# Reshaping a nanobody against a MarR family regulator

The target is a MarR family winged helix-turn-helix transcriptional regulator from uncultured Megasphaera sp.

Target sequence: MDHLQAGHFFGIINRRSQAFITWACQAWNLSYSEYITLMALYQNDGCSQNDLCASLQSDKAMTARNVKLLEEKGFVRREQSGADKRFKYLSLTDQALAVQGKLESILKSWTDCVSRGIDEATLAKALSIMQLVADNAVHSDFALVWPEGREQHEK

Starting nanobody, numbered sequentially along the chain: QVQLQESGGGLVMTGGSLRLSCAVSGRTLDSYAMAWFRQAPGKEREFVSGMGPSGDTTYSADSVKDRFTISRDKTKNTVYLQMNSLKPEDTAVYYCAAQFGFLNRRNVKPEDFDYWGQGTQVTVSS

Modelled complex:
């Protein structure tokens, strides 16, 4: 595998996806991070903030900020569990549900665009491969990946 | 990759209890939504109970929600299904399943999960 070319492709996909979503979401006053967070909540209404953080592989502070912004903008509200009043869950507001189809179509339009010319069977395999790559990245140990970096981070 | 191994099945009398275990290896379970499914002879695999990747949220099929509880032990990298008040209709092969990067959803389907155990038989006799 050409390491420079792989990093280049990942960078292009990430930058172009973020640019498109940022451009398309201006009508709802949503940032890229807020949009991605809201899309995850459409898949899992009623999850905890920790579930959301784990699913998005984002740090807790970033997740909390995005949830707060969505709450302030009227897309999400916090609810307490009936059994444990200290345990809060995230639910979608009527405003969020009303625009769900339109917001989901933004992502669909993008994925249709970037997958053009690829048959469904090949695309399904590519998605499976990307899942494996993401899984490896999430479960990586940086000190094992780059041992010299370990020495630079020790006191 | 992630590997799942169920255990704890067996024969139990109506009204009894069983605890199933799903040992997870190859990866820690922190990134995975986990679920139990079951399949009775001649029927389709059906959802029983599931848990989000943080362990904070759980959900169960209506038919078992008051009797079955999903839980986990992170130190053992293991997911459990506590089955109480067992009935003959609970007789099935029980499967553990995992989905990377997937959040808990109310409409949980077998095709949503990429990783499966081989199953463990639960038989409830009268």
């Amino acid at each position: 595998m050409d390491h420079l070319q792989a990093g280049h492709f990942f960078g292009i996909i990430n930058r172009r996806s973020q640019a498109f979503i940022t451009w398309a979401c201006q009508a709802w006053n949503l940032s890229y991070s807020e949009y991605i967070t809201l899309m995850a909540l459409y898949q899992n209404d009623g999850c905890s903030q920790n579930d959301l953080c784990a699913s998005l592989q984002s740090d807790k502070a970033m997740t909390a900020r995005n949830v707060k912004l969505l709450e302030e903008k009227g897309f999400v509200r916090r609810e307490q569990s009936g059994a444990d009043k200290r345990f809060k869950y995230l639910s979608l507001t009527d405003q969020a549900l009303a625009v769900q189809g339109k917001l989901e179509s933004i992502l669909k339009s993008w994925t249709d665009c970037v997958s053009r010319g690829i048959d469904e069977a090949t695309l399904a395999k590519a998605l499976s491969i990307m899942q494996l790559v993401a899984d490896n990245a999430v479960h990586s140990d940086f000190a094992l990946v780059w041992p010299e970096g370990r020495e630079q981070h020790e006191k | 990759q992630v590997q799942l191994q169920e255990s704890g099945g067996g024969l139990v009398m109506t009204g009894g209890s069983l605890r199933l275990s799903c040992a997870v290896s190859g990866r820690t379970l922190d990134s995975y939504a986990m679920a139990w499914f079951r399949q009775a002879p001649g029927k389709e695999r059906e959802f029983v109970s599931g848990m989000g990747p943080s362990g904070d949220t759980t959900y169960s099929a209506d038919s078992v929600k008051d009797r079955f509880t999903i839980s986990r032990d992170k130190t053992k990298n293991t997911v459990y299904l506590q089955m109480n008040s067992l009935k003959p209709e609970d007789t099935a092969v029980y499967y553990c399943a995992a989905q990377f990067g997937f959040l808990n959803r109310r409409n949980v389907k077998p095709e949503d999960f990429d990783y499966w155990g081989q199953g463990t038989q639960v038989t409830v006799s009268s």

Every structure and outcome here comes from computer prediction, and no binding has been measured.

## CDR2 and the surface around target Asp51

What happens when the nanobody's CDR2 takes three changes at once: glycine 52 to phenylalanine, serine 54 to glycine and aspartate 56 to glutamate? The result is a better predicted binder and becomes the current lead.

Gly52 only grazes target Asp51, whereas Phe52 rests against Asn44, Gly46, Cys47 and Asp51. Gly54 gives up the serine's hydrogen bonds to Asp51. Glu56 keeps the aspartate's bonds to target Ser48 and Asn50 and adds a backbone bond to Asp51, though it brings two negative charges close together. The ring's broad contact plausibly outweighs these costs, but this round cannot separate the three changes.

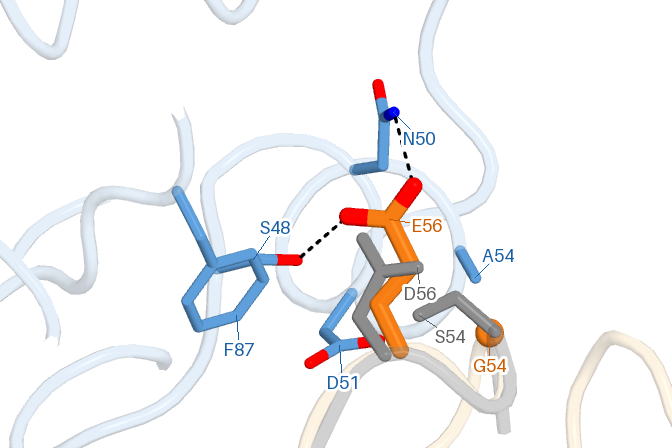
Aspartate 56 to glutamate and serine 54 to glycine near target Ser48, Asn50 and Asp51, with old side chains in gray, new ones in orange and target residues in blue. Dashes in these pictures mark polar contacts in a single prediction; some don't hold up in repeat predictions, and the text doesn't count them.

How does threonine 57 to lysine fare in the same loop? It is predicted to be tolerated, with no real gain, so the current lead stands. Thr57 hydrogen bonds to target Asp51 and the backbone of Ser48. Lysine keeps only the bond from its own backbone to Asp51 and lies along Cys47, Ser48 and Tyr89. The new packing may offset the lost bonds.

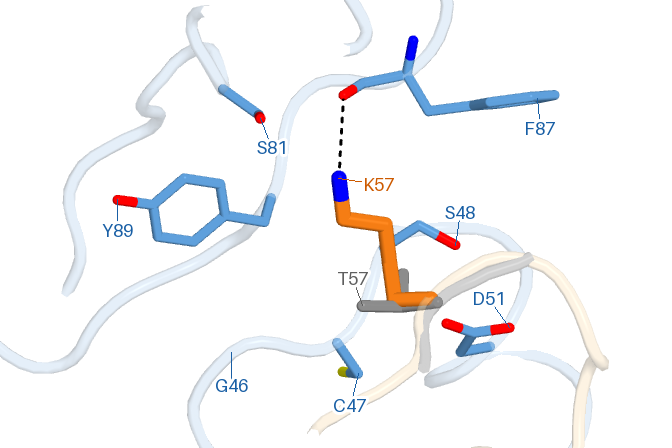
Threonine 57 to lysine, with target Cys47, Ser48, Asp51 and Tyr89.

## The CDR1 and CDR3 loops

What does serine 31 to tyrosine do in CDR1? Predicted binding stays about the same, and the serine is kept. The small side chain only brushes target Gln57, Val138 and His139, while the ring settles against all three. Extra contact evidently need not improve a design.

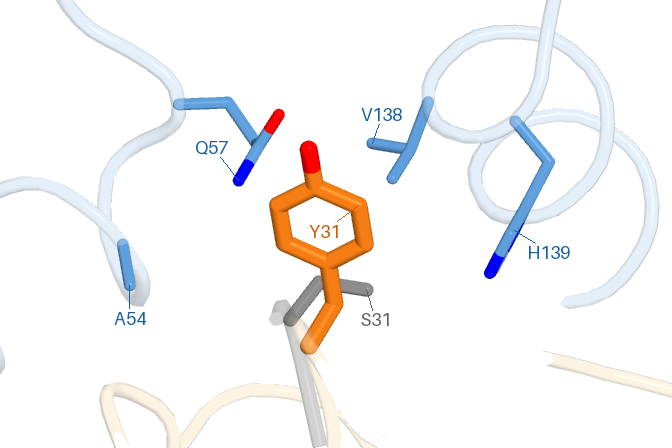
Serine 31 to tyrosine beside target Gln57, Val138 and His139.

And leucine 103 to phenylalanine, in CDR3? This change is predicted to strengthen binding and joins the current lead. Both residues hydrogen bond through their backbone to target Asn44, and Phe103 adds a backbone-to-backbone bond with Gln43. Nearby, the nanobody's Arg105 gains contact with target Gly46. Since the new bond does not involve the ring, the benefit may lie in how the loop sits.

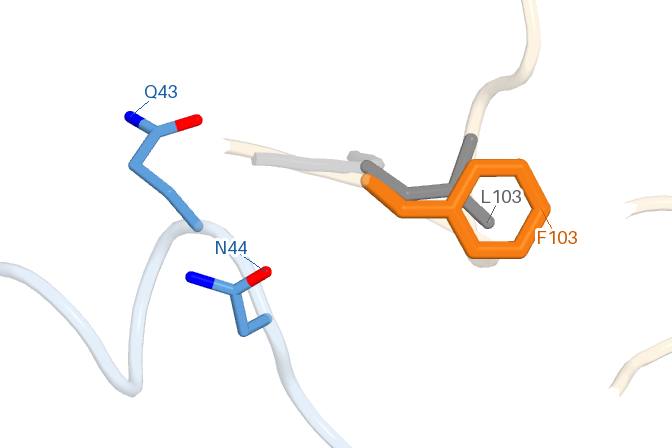
Leucine 103 to phenylalanine next to target Gln43 and Asn44.

What comes of combining tyrosine 32 to aspartate in CDR1, phenylalanine 103 to leucine in CDR3 and tyrosine 115 to leucine at that loop's end? The trio is predicted to be highly damaging and is dropped.

Tyr32 hydrogen bonds to target Asp135 and leans against it. Aspartate, shorter and liable to be repelled by that acid, makes no lasting contact. Leu115 loses a faint touch on target Leu132, and the nanobody's Arg27 loses its bond to Asn136. Leu103 keeps both backbone bonds here, so they cannot fully explain phenylalanine's earlier advantage. Position 32 is the likeliest culprit, though it is not isolated.

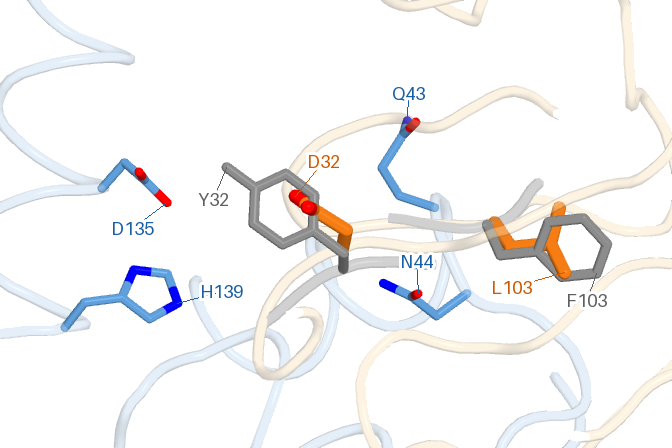
Phenylalanine 103 to leucine and tyrosine 32 to aspartate, with target Gln43, Asn44, Asp135 and His139.

## Polar and charged contacts across the loops

Does threonine 57 to lysine behave differently now that the current lead carries Phe103? Again it is predicted to be tolerated without helping, and threonine stays. Lysine trades the threonine's side-chain bond to target Asp51 for one to Ser81 and lies against Cys47, Ser48 and Tyr89. The backbone bond to Asp51 survives, which may be why either residue serves.

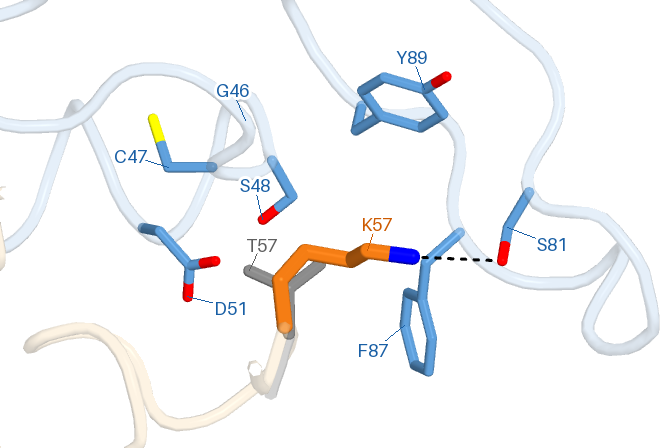
Threonine 57 to lysine, with target Ser48, Asp51, Ser81 and Tyr89.

What if a round changes one residue in each loop: arginine 27 to threonine, glutamate 56 to tyrosine and arginine 106 to tyrosine? This is a far poorer predicted binder, and it is set aside.

In the current lead, Arg27 forms a salt bridge with target Asp135, Arg106 forms another with Asp45, and Glu56 bonds to Ser48 and Asn50. The variant cannot be placed reliably on the target, so its contacts are unknown. Removing two positive partners for the target's acids is a plausible cause, but any of the three changes could contribute.

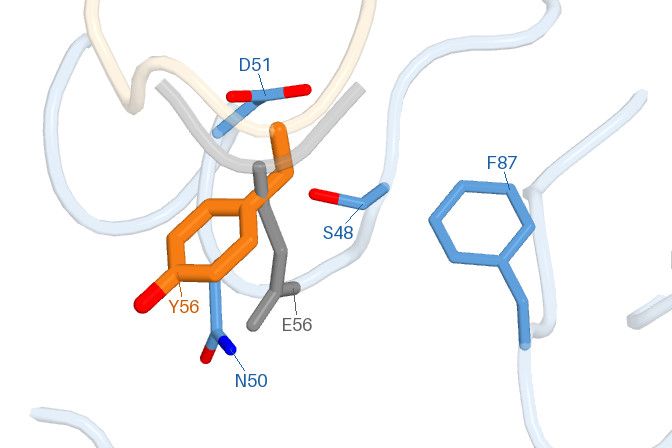
Glutamate 56 to tyrosine near target Ser48, Asn50, Asp51 and Phe87.

How about proline 53 to arginine in CDR2, together with phenylalanine 103 to valine and arginine 105 to phenylalanine in CDR3? The combination is predicted to weaken binding sharply and goes no further.

Arg53 keeps the proline's contact with target Ser55 and adds Ala54. Val103, however, loses the backbone bonds to Gln43 and Asn44. Phe105 merely skims Gln43, where the arginine had a salt bridge and a hydrogen bond to Asp45. A looser CDR3 grip on this target loop probably matters, although the blame cannot be divided.

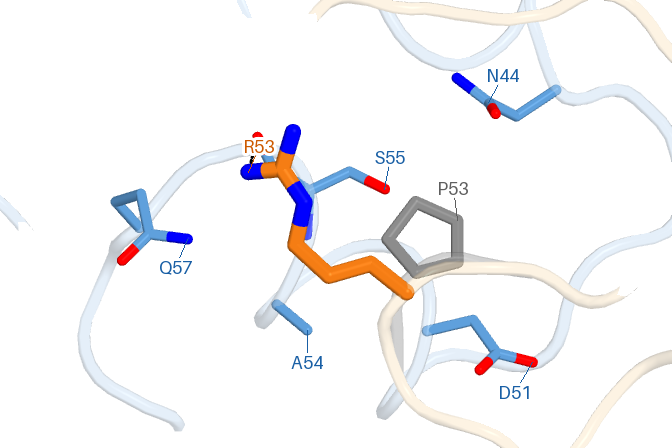
Proline 53 to arginine, with target Asp51, Ala54 and Ser55.

## CDR3 and the surface around target Ser55

What follows from glycine 101 to leucine? It is predicted to be advantageous, and the current lead now carries it. Glycine offers target Ser55 only a backbone hydrogen bond. Leucine preserves that bond and lays a side chain against the serine, probably filling unused space. CDR1 adjusts too: Asp30 replaces Thr28 in a backbone bond to target His139, and Ser31 gains a bond to target Gln57.

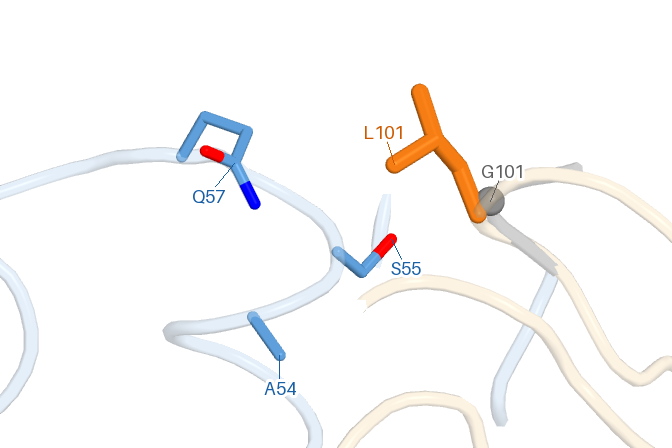
Glycine 101 to leucine beside target Ala54, Ser55 and Gln57.

What is the effect of threonine 28 to glutamine in CDR1, plus leucine 101 to tyrosine and phenylalanine 103 to valine in CDR3? Predicted binding is much weaker, and none of these is kept.

Gln28 loses the threonine's light contact with target His139. Tyr101 rests on target Gln57, abandoning both the bond and the packing at Ser55. Val103 holds on to Asn44 but loses the bond to Gln43. The tyrosine may be too bulky for the leucine's spot, though the round does not test it alone.

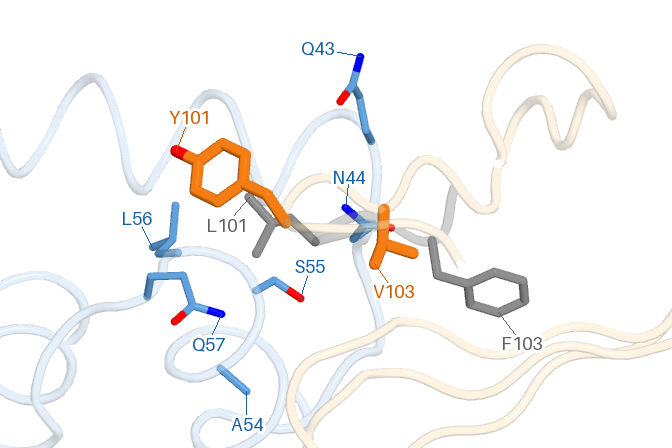
Leucine 101 to tyrosine and phenylalanine 103 to valine, with target Gln43, Asn44, Ser55 and Gln57.

## The target helix from Gln131 to His139

How does the design respond to aspartate 114 to serine in CDR3? It becomes a poorer predicted binder, so aspartate remains. Both residues hydrogen bond to target Gln131, and the local contacts do not explain the drop. A charged acceptor may make the better bond, or the cause may be indirect, since the nanobody's Asp30 and Ser31 lose their bonds to target His139 and Gln57.

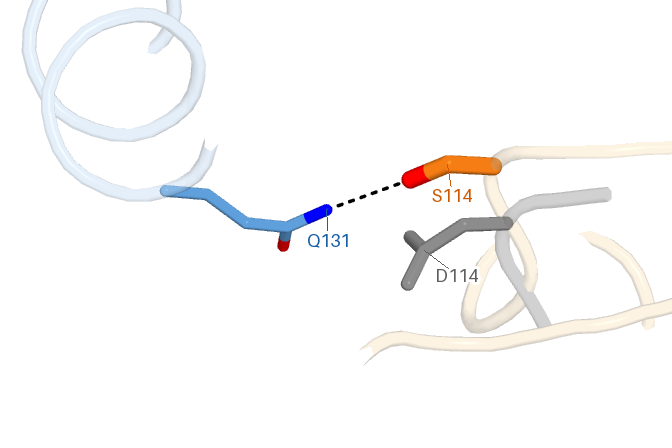
Aspartate 114 to serine opposite target Gln131.

What does tyrosine 32 to proline do on its own? It is predicted to be severely damaging and is discarded. The tyrosine bonds to target Asp135 and rests on His139, while proline holds neither. Its CDR1 neighbours Arg27, Asp30 and Ser31 each lose a hydrogen bond as well. This suggests that Tyr32 helps anchor the loop, though proline's rigid backbone could add harm of its own.

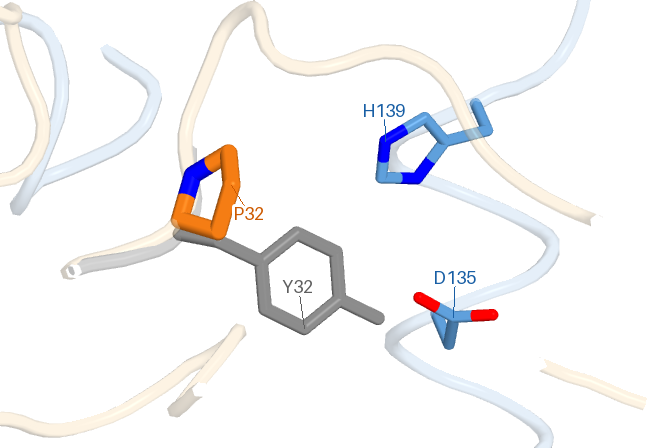
Tyrosine 32 to proline, with target Asp135 and His139.

## Aromatic side chains and their neighbours

Where do arginine 27 to phenylalanine, glycine 54 to leucine and phenylalanine 102 to leucine, one in each loop, take the design? They are predicted to weaken binding greatly, and the current lead is unchanged.

The original residues supply a salt bridge to target Asp135, a backbone bond to Asp51 and packing on Gln43, respectively. No dependable arrangement of the new complex emerges. Both rounds that replace Arg27 end this way, which hints that its charge matters, but each includes other changes.

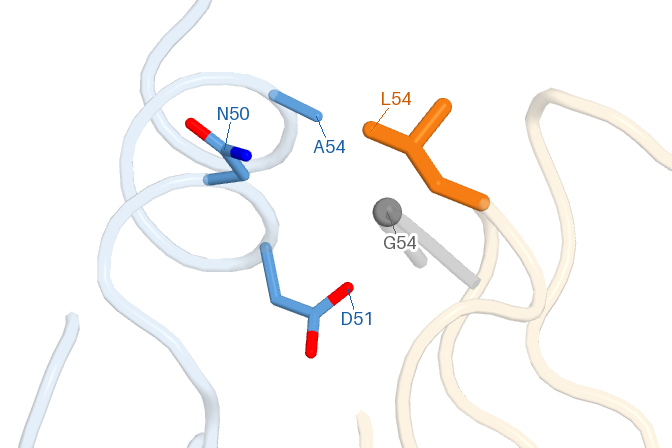
Glycine 54 to leucine near target Asn50, Asp51 and Ala54.

What about phenylalanine 52 to isoleucine in CDR2? The variant is a much poorer predicted binder, so phenylalanine stays. Isoleucine still meets target Asn44, Cys47 and Asp51 but misses Asp45 and Gly46, which the ring covers. Being hydrophobic is apparently not enough here: a broad, flat side chain seems to suit this loop better than a short, branched one.

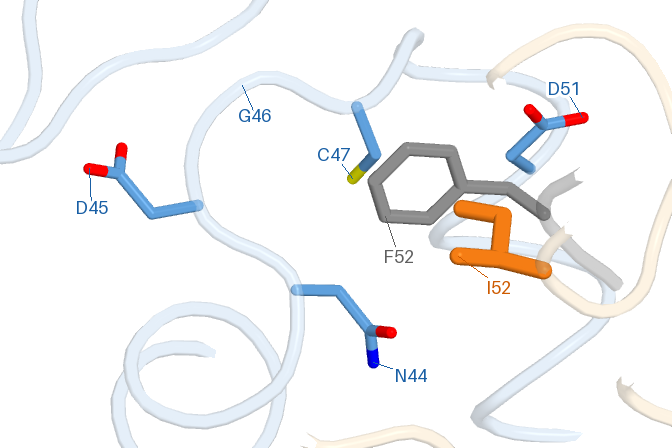
Phenylalanine 52 to isoleucine against target Asn44, Asp45, Gly46, Cys47 and Asp51.

Does phenylalanine 102 to tyrosine make a difference in CDR3? It is predicted to be tolerated, with binding essentially level, and is not adopted. Either ring lies against target Gln43, and the added hydroxyl finds no target partner, consistent with the ring doing the work.

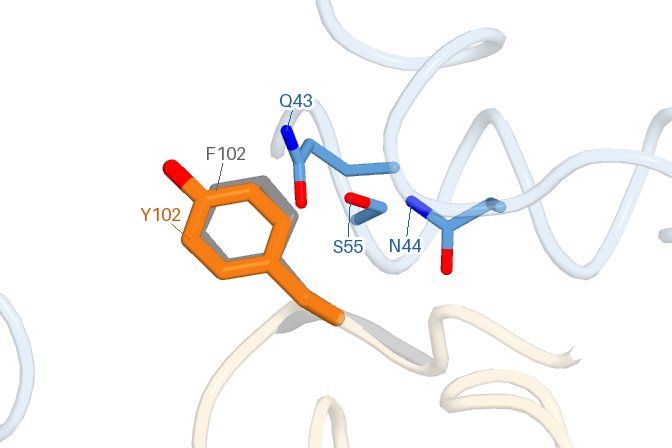
Phenylalanine 102 to tyrosine beside target Gln43 and Asn44.

How does aspartate 30 to tyrosine play out in CDR1? Predicted binding hardly moves, and the aspartate is retained. Tyrosine keeps the backbone bond to target His139, adds a hydrogen bond to Gln57 and rests on Gln57 and Val138. As at position 31, more contact with this patch brings no clear benefit, for reasons the contacts do not reveal.

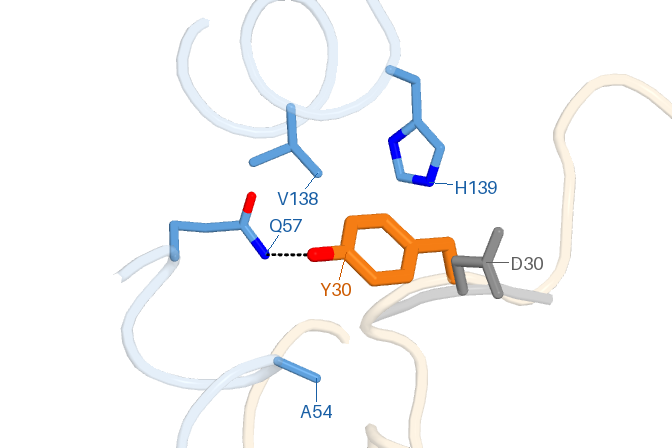
Aspartate 30 to tyrosine, with target Gln57, Val138 and His139.

What results from tyrosine 32 to phenylalanine, glycine 54 to serine and phenylalanine 100 to glycine, spread over the three loops? The set is predicted to be very damaging and is not carried forward.

Phe32 lacks the hydroxyl for bonding to target Asp135 and makes no stable contact. Gly100 gives up the ring's packing across Gln131, Ala134, Asp135 and Val138. Ser54 regains a side-chain bond to target Asp51, yet the nanobody as a whole shifts position. Losing two holds on the same helix is the likely cause, with their shares unknown.

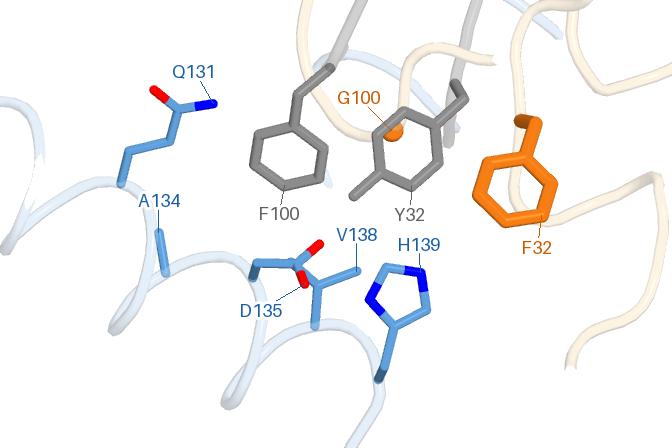
Phenylalanine 100 to glycine and tyrosine 32 to phenylalanine, with target Gln131, Ala134, Asp135, Val138 and His139.

## What this target wants from a binder

The best design overall carries Phe52, Gly54, Glu56, Leu101 and Phe103 in place of the starting residues. It is a far better predicted binder than the start, with a confidently modelled interface.

Its sequence: QVQLQESGGGLVMTGGSLRLSCAVSGRTLDSYAMAWFRQAPGKEREFVSGMFPGGETTYSADSVKDRFTISRDKTKNTVYLQMNSLKPEDTAVYYCAAQFLFFNRRNVKPEDFDYWGQGTQVTVSS

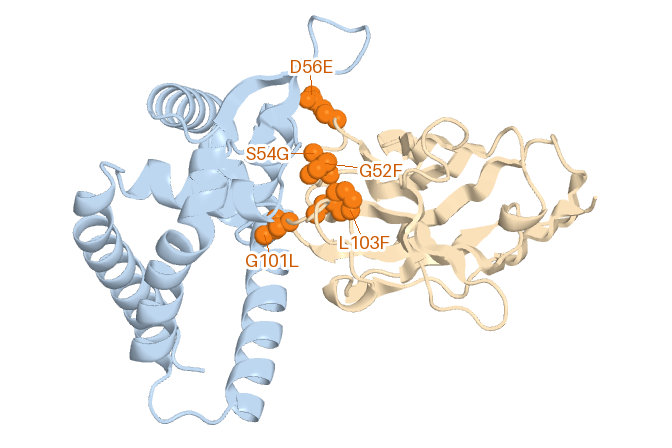
The whole final complex, with the target in pale blue, the nanobody in pale orange and side chains that differ from the start as orange spheres.

Along the target's Gln43 to Asp51 stretch, the predictions favor phenylalanines at nanobody positions 52 and 103. Beside target Ser55, they favor leucine over glycine at 101. On the Gln131 to His139 helix, they favor Tyr32, with its ring and hydroxyl, and the acidic Asp114.

Support for other positions comes only from grouped changes. It points to keeping Arg27 opposite target Asp135, Arg105 and Arg106 opposite Asp45, a large hydrophobic residue at 100 against the helix, and Glu56 bonded to target Ser48 and Asn50.

There is latitude for tyrosine at nanobody positions 30, 31 and 102 and for lysine at 57, with no predicted gain. The predictions argue against isoleucine at 52, proline at 32 and serine at 114 and, less directly, against valine at 103, tyrosine at 101 and removing the arginines that pair with the target's aspartates.